The target is YngG, a bacterial hydroxymethylglutaryl-CoA lyase. Its site is a mostly helical surface, addressed here by a minibinder of 63 residues.

Target sequence: MKLPKKVEVMDVTLRDGFQHEEMFVPTEAKLWIANKLIDAGFTKFEVGTFSHIKYVPQFKDIEAVLKGLPKNENVEYTVLALNTKACERTVQALEDGAQIDRVLCGQLATSEAYARKNMNRTHEELFAEAEKNVKFLHDHGVKKVFANIGTIFGCPIQGEVPLEKAYEFCDRCFDIGFDEIEHSDPDGIADPAKVFEYFSTVLDKYPDTAAHSFHVHDIRGMGLTAYYTAMEAGVTMFDCSMGGIGGQVANIVDNVPVKGIGDYYFDTRRTGLVETCDFVTMLNQMGIETGIDEQKCYKIATMVERILGRELSSFTSSIR

Starting binder: VDIEEILKEVKEFFKDDPEAFEIIKNAKNEKSIVEALQYMLQKFAEEMDAESYIFILEELEKF

Backbone model:
């Protein structure tokens, strides 16, 4: 058994977690959560997106959130900027004095069917746009620009997707200048054996563990085992959310709900990430260094429930 | 957790807000205090000033 001595847990509550919540979470609640994450020991977390507020009204306050965040050299704030306009807004926020340390600007689905239907793009178009945005952000001083490679392990539209497609996407991402790759399983379909095969192959060619993170929507209950086997393969950075919130509520193709992330025979309350409290507690109990206080995580998860007014999905936050 | 002290602080904070006071006036134990404060967060999330919102978060955090 080969496990990393140290793991970075990146909380995505403020961005992925809140993105599709019907309730607008006030700016002061978002800032309260951010400060509590810092106090608990998180050094990387997502704070929002520059997508157009017509599509993501939850982030109508992104500039106010960025203005209220503490300037802190020991913390890296991540934003999403998935098109040229969003990248321009990111640079404007930096020029206005915001701290933004990491920018996700490429969303790249290995399934061509998924890219065409859910993103209205070919693979060629996705990479052309990504290359332009990577260059733009680097030219304006963003040092950590990363891509999400999704549908690695399968697609609800296409079905099985060969892992070789994701290997090709890794090559292309680093070739066009991405600094990091967020490897993702938005349908939660990856079994732990396939995860180990995938990351063993990727890290054999691209061994810098700081360039890779894993992002799993825990829809099918395999998220913790997927993260465990990714650690055995050498992965050291993982996305989690308080209460397991986030993801997509439904997967709609041609106005028809399909199996995947969302409502088809799945509990829509568990469409989001691997739960932060559960993963941090497991790591700390195993003696893997996180720098994160799980007792403070339990309180944050409880307070997120109170802010949203609904019960969330954490096993360990109720152990007292 | 000092339930009586928390109740006293919450009632004093909202004493001049009849709608908020109506929500908390009969709270007497941990469960009823938490439910009342959570209800205020959700009902008044976009109407409430930042000071009041943060006050409620801080009181809830004690539980």
């Amino acid at each position: 058994m080969k496990l990393p001595k140290k793991v970075e847990v990146m909380d995505v509550t403020l961005r992925d977690g809140f993105q599709h919540e019907e309730m607008f979470v006030p700016t002061e609640a978002k800032l309260w959560i951010a400060n509590k994450l810092i106090d608990a020991g998180f050094t990387k977390f997502e704070v929002g997106t520059f997508s157009h507020i017509k599509y993501v009204p939850q982030f109508k306050d992104i500039e106010a959130v960025l203005k209220g965040l503490p300037k802190n050299e020991n913390v890296e704030y991540t934003v999403l900027a998935l098109n040229t306009k969003a990248c321009e807004r990111t640079v404007q926020a930096l020029e206005d004095g915001a701290q933004i340390d990491r920018v996700l600007c490429g969303q790249l689905a290995t399934s061509e069917a998924y890219a065409r239907k859910n993103m209205n793009r070919t693979h060629e178009e996705l990479f052309a746009e990504a290359e332009k945005n990577v260059k733009f952000l680097h030219d304006h001083g963003v040092k950590k620009v990363f891509a999400n490679i999704g549908t690695i392990f399968g697609c609800p539209i296409q079905g099985e997707v060969p892992l070789e497609k994701a290997y090709e996407f890794c090559d292309r991402c680093f070739d066009i200048g991405f600094d990091e790759i967020e490897h993702s399983d938005p349908d939660g379909i990856a079994d732990p054996a396939k995860v180990f095969e995938y990351f063993s192959t990727v890290l054999d060619k691209y061994p810098d563990t700081a360039a890779h993170s894993f992002h799993v929507h825990d829809i099918r209950g395999m998220g913790l085992t997927a993260y465990y086997t990714a650690m055995e393969a050498g992965v050291t950075m993982f996305d989690c959310s308080m209460g397991g919130i986030g993801g997509q509520v439904a997967n709609i193709v041609d106005n028809v709900p399909v199996k995947g992330i969302g409502d088809y025979y799945f509990d829509t309350r568990r469409t989001g990430l691997v739960e932060t409290c559960d993963f941090v507690t497991m790591l700390n109990q195993m003696g893997i260094e996180t720098g994160i206080d799980e007792q403070k995580c339990y309180k944050i998860a409880t307070m997120v429930e109170r802010i949203l007014g609904r019960e969330l999905s954490s096993f360990t936050s109720s152990i007292r | 957790v000092d339930i009586e002290e928390i109740l006293k602080e919450v009632k004093e904070f909202f004493k001049d807000d009849p709608e908020a006071f109506e929500i908390i006036k009969n709270a007497k134990n941990e469960k009823s205090i938490v439910e009342a404060l959570q209800y205020m967060l959700q009902k008044f999330a976009e109407e409430m000033d930042a000071e009041s919102y943060i006050f409620i978060l801080e009181e809830l955090e004690k539980f």

On the target, nonpolar Pro26, Ala29, Trp32, Met303 and Ile307 lie alongside charged Glu28, Lys36, Lys299 and Arg306. The binder meets them with helices 3 and 4. Every structure and outcome below comes from a computational prediction, with no assay behind it. Each step modifies the reference, meaning the best design so far, beginning with the starting binder.

## Step 1: Q42W

Binder Gln42, in helix 3, hydrogen-bonds to the backbone of target Arg306 and rests against Gly309. Carrying Q42W, the binder is predicted to bind about as well as the reference, so the change is dropped. Tryptophan keeps both contacts and adds a hydrogen bond to the target's Ile307 backbone. There seems to be room for bulk, but little reward.

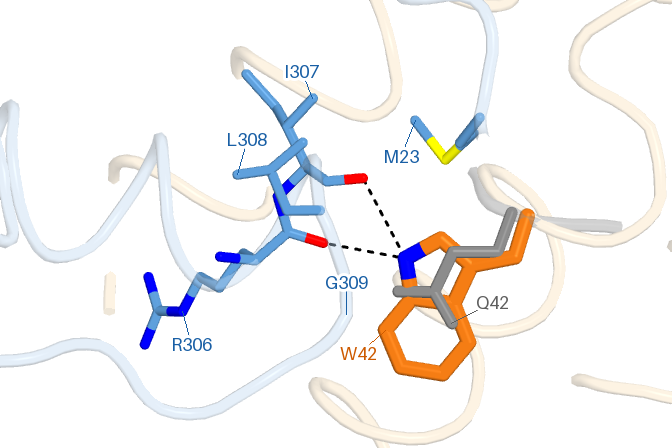
Q42W near target Arg306, Ile307 and Gly309, with the old side chain gray, the new one orange and target residues blue. Dashes in these pictures mark polar contacts in a single prediction; the discussion ignores those that don't recur across predictions.

## Step 2: A45D, E46L, E61F

In helix 3, Ala45 grazes target Met23 and Pro26, while Glu46 touches target Phe24 and forms a salt bridge with Lys60. In helix 4, Glu61 contacts target Trp32, Lys299 and Met303, pairs with Lys36, and has a backbone hydrogen bond with Lys299.

Think of this set as a large downgrade to predicted binding. The variant cannot be placed confidently and is discarded. Removing two acidic partners of target lysines may contribute, but no single change can be blamed.

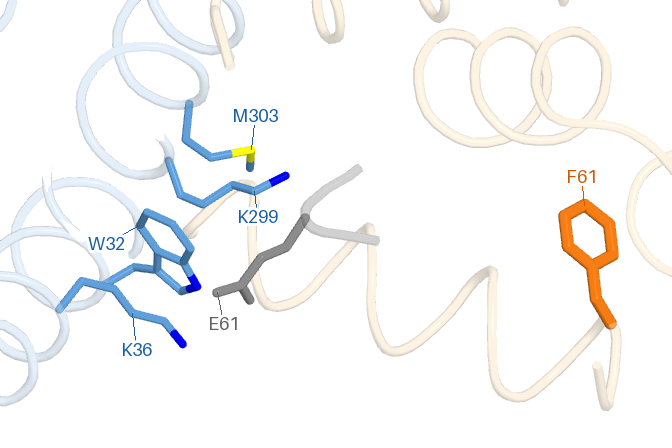
E61F overlaid on the reference pose, beside target Trp32, Lys36, Lys299 and Met303.

## Step 3: Q38K

Binder Gln38, in helix 3, lies against target Arg306. For Q38K, the predicted outcome is essentially no change in affinity, and the reference stands. Lysine keeps the contact, and binder Gln42 gains a hydrogen bond to the target's Ile307 backbone. A flexible side chain may keep its charge clear of the arginine's.

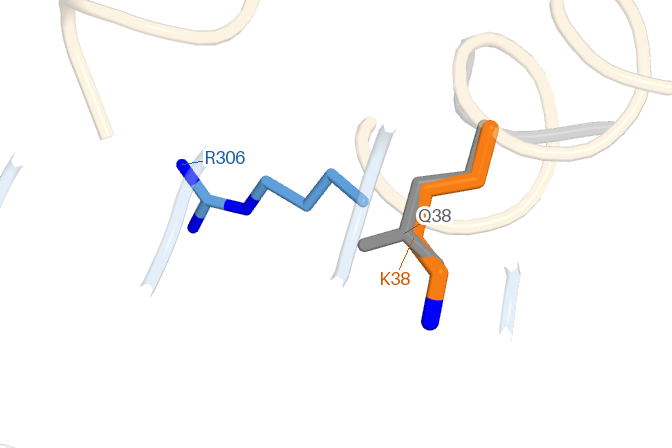
Q38K beside target Arg306.

## Step 4: Q38R, L60K, E61Q

Along with Gln38 and Glu61, this step replaces helix 4's Leu60, which packs against target Met303 and Arg306 and has a backbone hydrogen bond with the latter. Introducing the three changes sharply lowers predicted affinity, and none is kept. No reliable pose emerges. Added positive charge plausibly suits this already basic patch poorly.

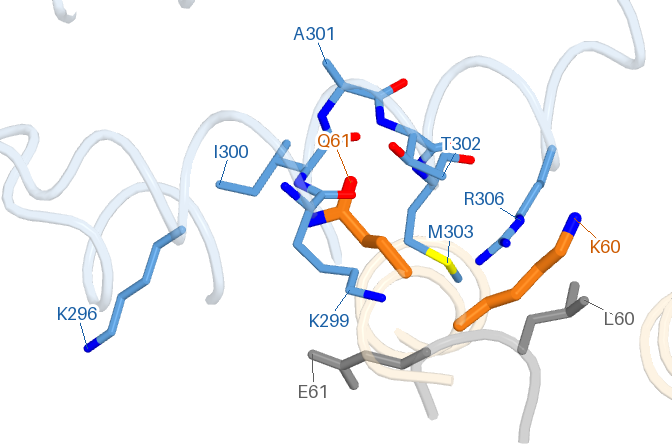
E61Q and L60K overlaid on the reference pose, near target Lys299, Met303 and Arg306.

## Step 5: L60N

Now binder Leu60, the neighbor of target Met303 and Arg306, changes alone. The modelled consequence of L60N is greatly weakened binding, so leucine stays. The binder's placement again becomes uncertain. Short, polar asparagine probably cannot supply the nonpolar packing that leucine does.

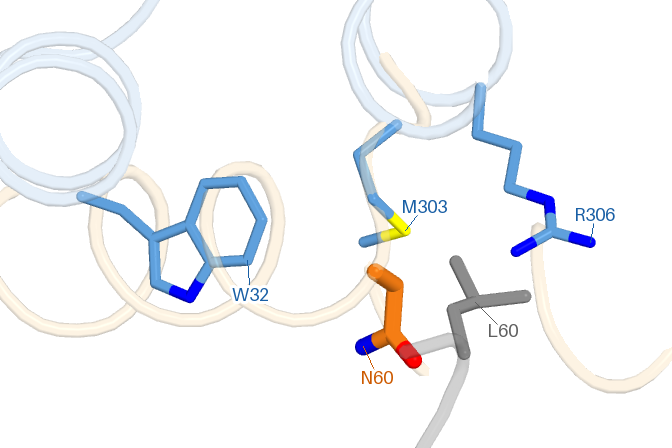
L60N overlaid on the reference pose, near target Trp32, Met303 and Arg306.

## Step 6: I23V, S32T, E46A

Binder Ile23 (helix 2) and Ser32 (helix 3) make no lasting target contact, whereas Glu46 meets target Phe24 and Lys60. With these changes, the binder roughly matches the reference in predicted binding and does not replace it. Ala46 loses both contacts, suggesting that this salt bridge is dispensable.

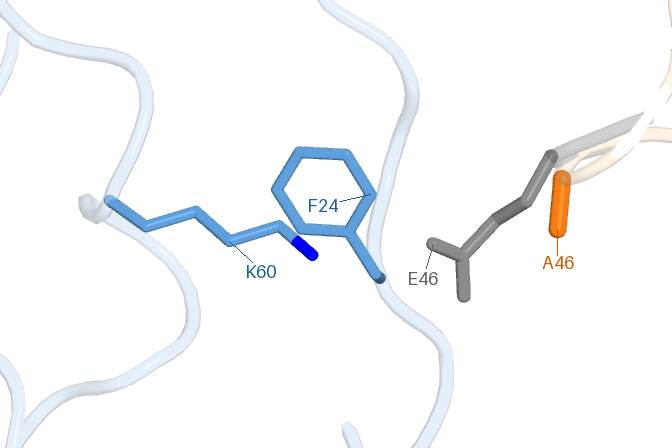
E46A with target Phe24 and Lys60.

## Step 7: E61V

Binder Glu61 pairs with target Lys36 and touches Trp32, Lys299 and Met303. Think of E61V as a severe downgrade to predicted binding; glutamate stays.

Valine touches only Met303, which binder Leu57 and Leu60 no longer reach. New contacts with target Arg306 and Ile307 do not compensate. The acid likely anchors helix 4 and positions its leucines.

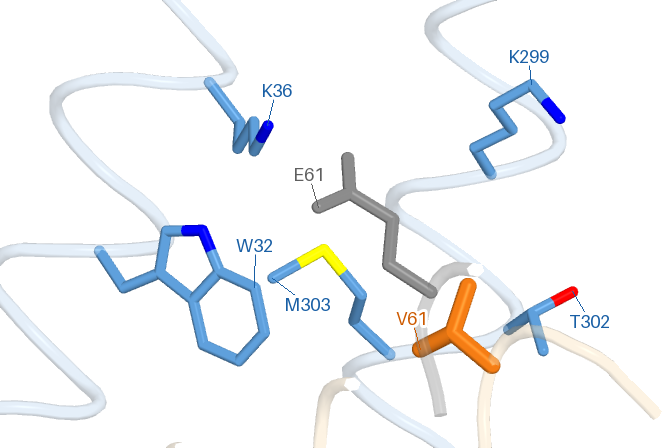
E61V among target Trp32, Lys36, Lys299 and Met303.

## Step 8: Q38K, A45G, F63N

Binder Gln38 contacts target Arg306, Ala45 grazes target Met23 and Pro26, and the terminal Phe63 brushes target Lys299 and Arg306. For this trio, the predicted outcome is a loss of affinity, and it is dropped.

The contacts hardly change and do not explain the loss. Because Q38K alone is neutral, suspicion falls on the other changes or the combination.

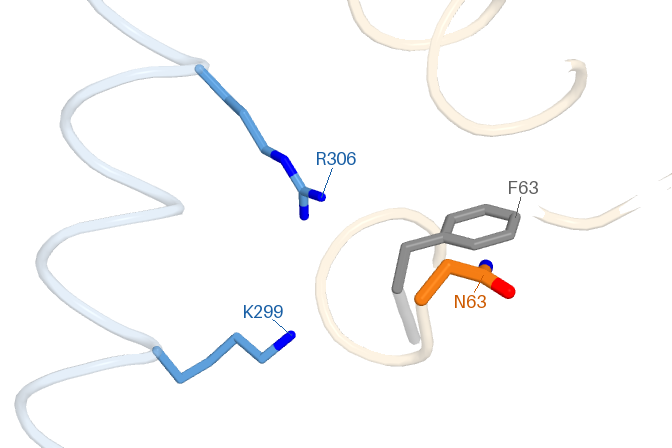
F63N near target Lys299 and Arg306.

## Step 9: V34I, Q38M, F63L

In helix 3, Val34 only just reaches target Arg306, while Gln38 rests on it. Binder Phe63 brushes the same arginine and Lys299. Introducing these changes increases predicted affinity, and the variant becomes the reference.

Ile34 and Met38 both pack against Arg306, Leu63 stays peripheral, and binder Gln42 gains a hydrogen bond to the target's Ile307 backbone. Nonpolar cover for the arginine's hydrocarbon stem is a plausible reason, although no change is isolated.

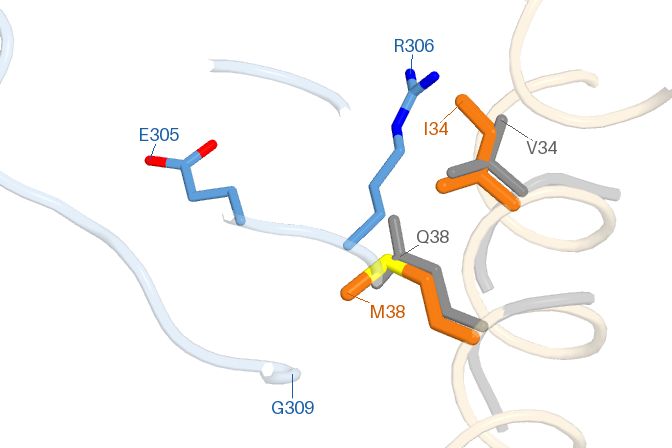
Q38M and V34I near target Glu305, Arg306 and Gly309.

## Step 10: N29D, E30Q, Q42H

Binder Asn29 (a loop) and Glu30 (helix 3) have no stable target partner. Gln42 bonds to the backbone of target Arg306 and Ile307 and touches Gly309. The computed consequence is preserved binding, and the reference stands.

Histidine keeps those contacts and adds target Met23 and Leu308. However, binder Ile34 and Glu46 lose their partners, perhaps offsetting any gain.

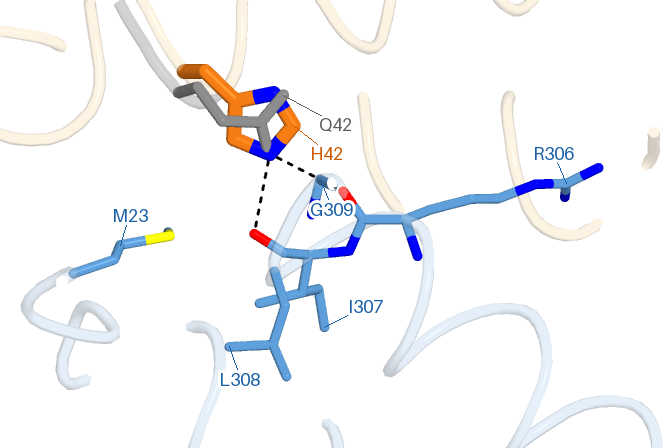
Q42H beside target Met23 and Arg306 through Gly309.

## Step 11: I34Q, A45H, I54N

Binder Ile34 rests on target Arg306, Ala45 skims target Phe24 and Pro26, and helix 4's Ile54 lies against target Glu28. Carrying these changes, the binder is strongly impaired in predicted binding, so they are dropped.

Gln34 hardly reaches Arg306, and binder Leu60 stops packing there. His45 meets target Met23 and Pro26, while binder Asn54 and Ala50 touch Glu28. Two polar replacements for isoleucine, or extra bulk at 45, could be responsible.

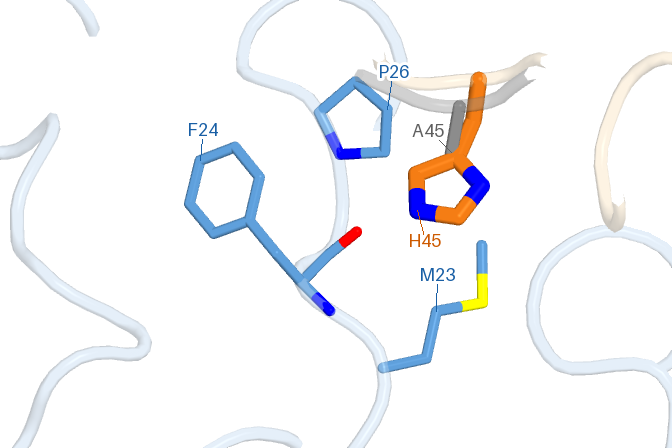
A45H near target Met23, Phe24 and Pro26.

## Step 12: M38R, E61D, L63V

Binder Met38 contacts target Arg306, Glu61 sits among target Trp32, Lys36, Lys299 and Met303, and Leu63 grazes target Lys299 and Arg306. Think of this set as neutral for predicted binding; it is not adopted.

Arg38 and Val63 keep their predecessors' contacts. Asp61 packs less but retains Trp32, the Lys36 salt bridge and the backbone hydrogen bond. Elsewhere, binder Glu46 disengages, while Leu41 and Ala50 reach target Ile307 and Glu28, respectively. Set beside E61V, this suggests that charge matters more than length at 61.

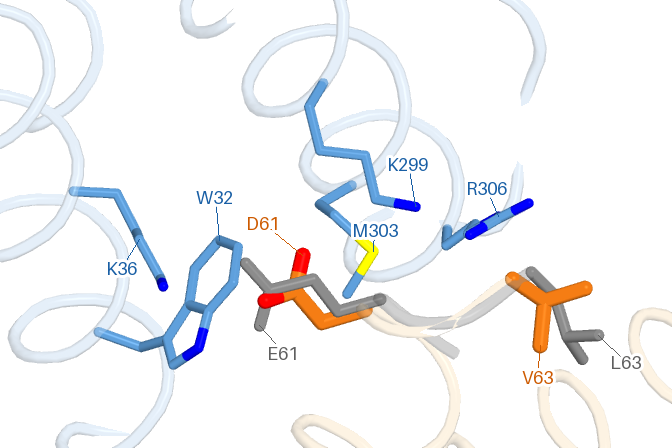
E61D and L63V with target Trp32, Lys36, Lys299 and Arg306.

## Step 13: F44A

Binder Phe44, in helix 3, has no persistent target contact. For F44A, the predicted outcome is a gain of affinity, making this the new reference.

Alanine makes no such contact either. Binder Ala50 gains target Glu28, Gln42 loses its bond to target Arg306, and Glu46 releases target Phe24 and Lys60. These shifts do not readily explain the gain, though removing a large ring may let the helices settle differently.

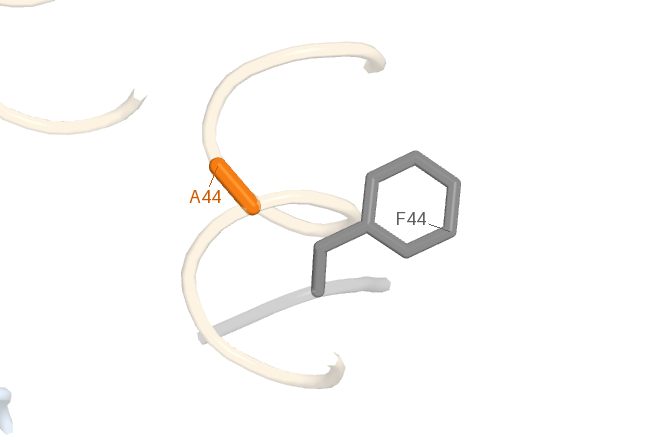
F44A, with no target residue close enough to draw.

## Step 14: D17N

Binder Asp17 lies in a loop that does not engage the target. Introducing D17N leaves predicted affinity about the same, and it is not kept. Asparagine also finds no partner, so this charge probably matters little.

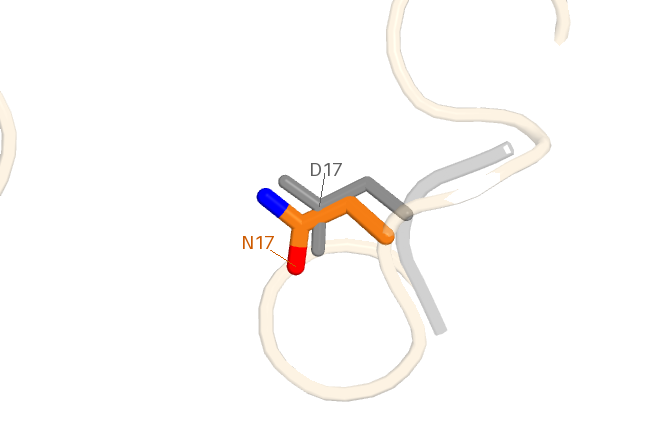
D17N, with no target residue near enough to show.

## Step 15: I24L, K25S, A45G

Binder Ile24 and Lys25, in helix 2, lack regular target contacts, and Ala45 grazes target Pro26. The expected consequence is preserved binding, and the reference stands. Leu24 and Ser25 remain outside the interface, and Gly45 still grazes Pro26, which likely explains the tolerance. Binder Leu41 picks up target Ile307.

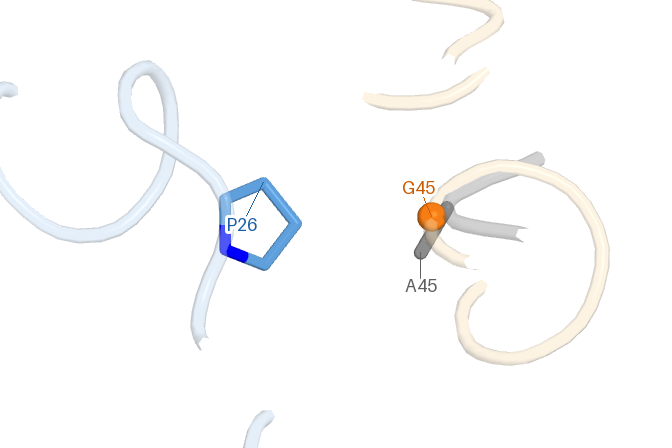
A45G in the triple variant, beside target Pro26.

## Step 16: A45G

Binder Ala45, lightly touching target Pro26, now changes alone. Carrying A45G, the binder is essentially unchanged in predicted binding, so alanine stays. The light contact persists, and binder Leu41 again meets target Ile307. This points toward F63N or a combined effect in step 8, although the surrounding sequence differs.

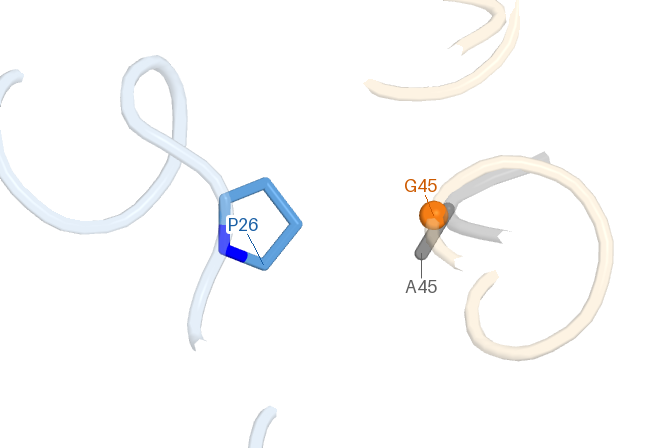
A45G alone, beside target Pro26.

## The resulting design

The best design is the step 13 variant, which carries V34I, Q38M, F44A and F63L. It has a confidently modelled interface and is predicted to bind better than the start.

Final binder: VDIEEILKEVKEFFKDDPEAFEIIKNAKNEKSIIEALMYMLQKAAEEMDAESYIFILEELEKL

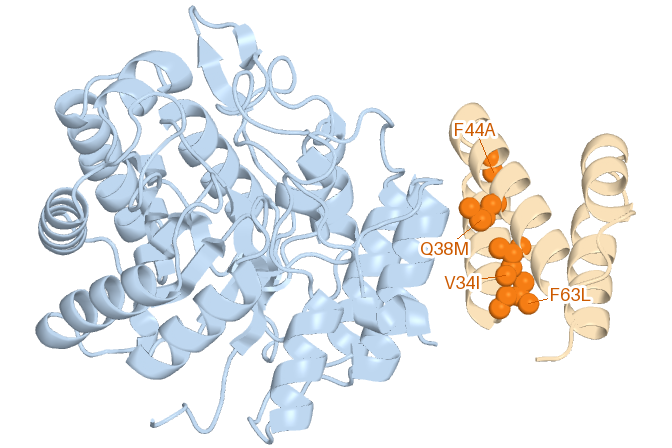
The final complex, with the target pale blue, the binder pale orange and side chains that differ from the start as orange spheres.

## What this target wants

The predictions favor an interface carried by binder helix 4. Ala50 and Ile54 meet target Glu28, Tyr53 covers target Pro26, Glu28 and Ala29, and Leu57 sits against target Trp32, Met303 and Ile307. None of these four is varied alone, so their roles are inferred mainly from contacts. The firmest preferences are for nonpolar leucine at 60 and an acid at 61, where glutamate or aspartate can pair with target Lys36.

On helix 3, the favored design sets nonpolar Ile34 and Met38 against target Arg306, although 38 also tolerates long, basic side chains. Alanine is preferred to phenylalanine at 44, position 42 accepts larger rings, and the salt bridge from 46 appears optional.

Above all, the predictions argue against a short polar residue at 60 or losing the acid at 61. Polar replacements at 34, 54 and 63, and charge or bulk at 45, also deserve caution, though they appear only alongside other changes.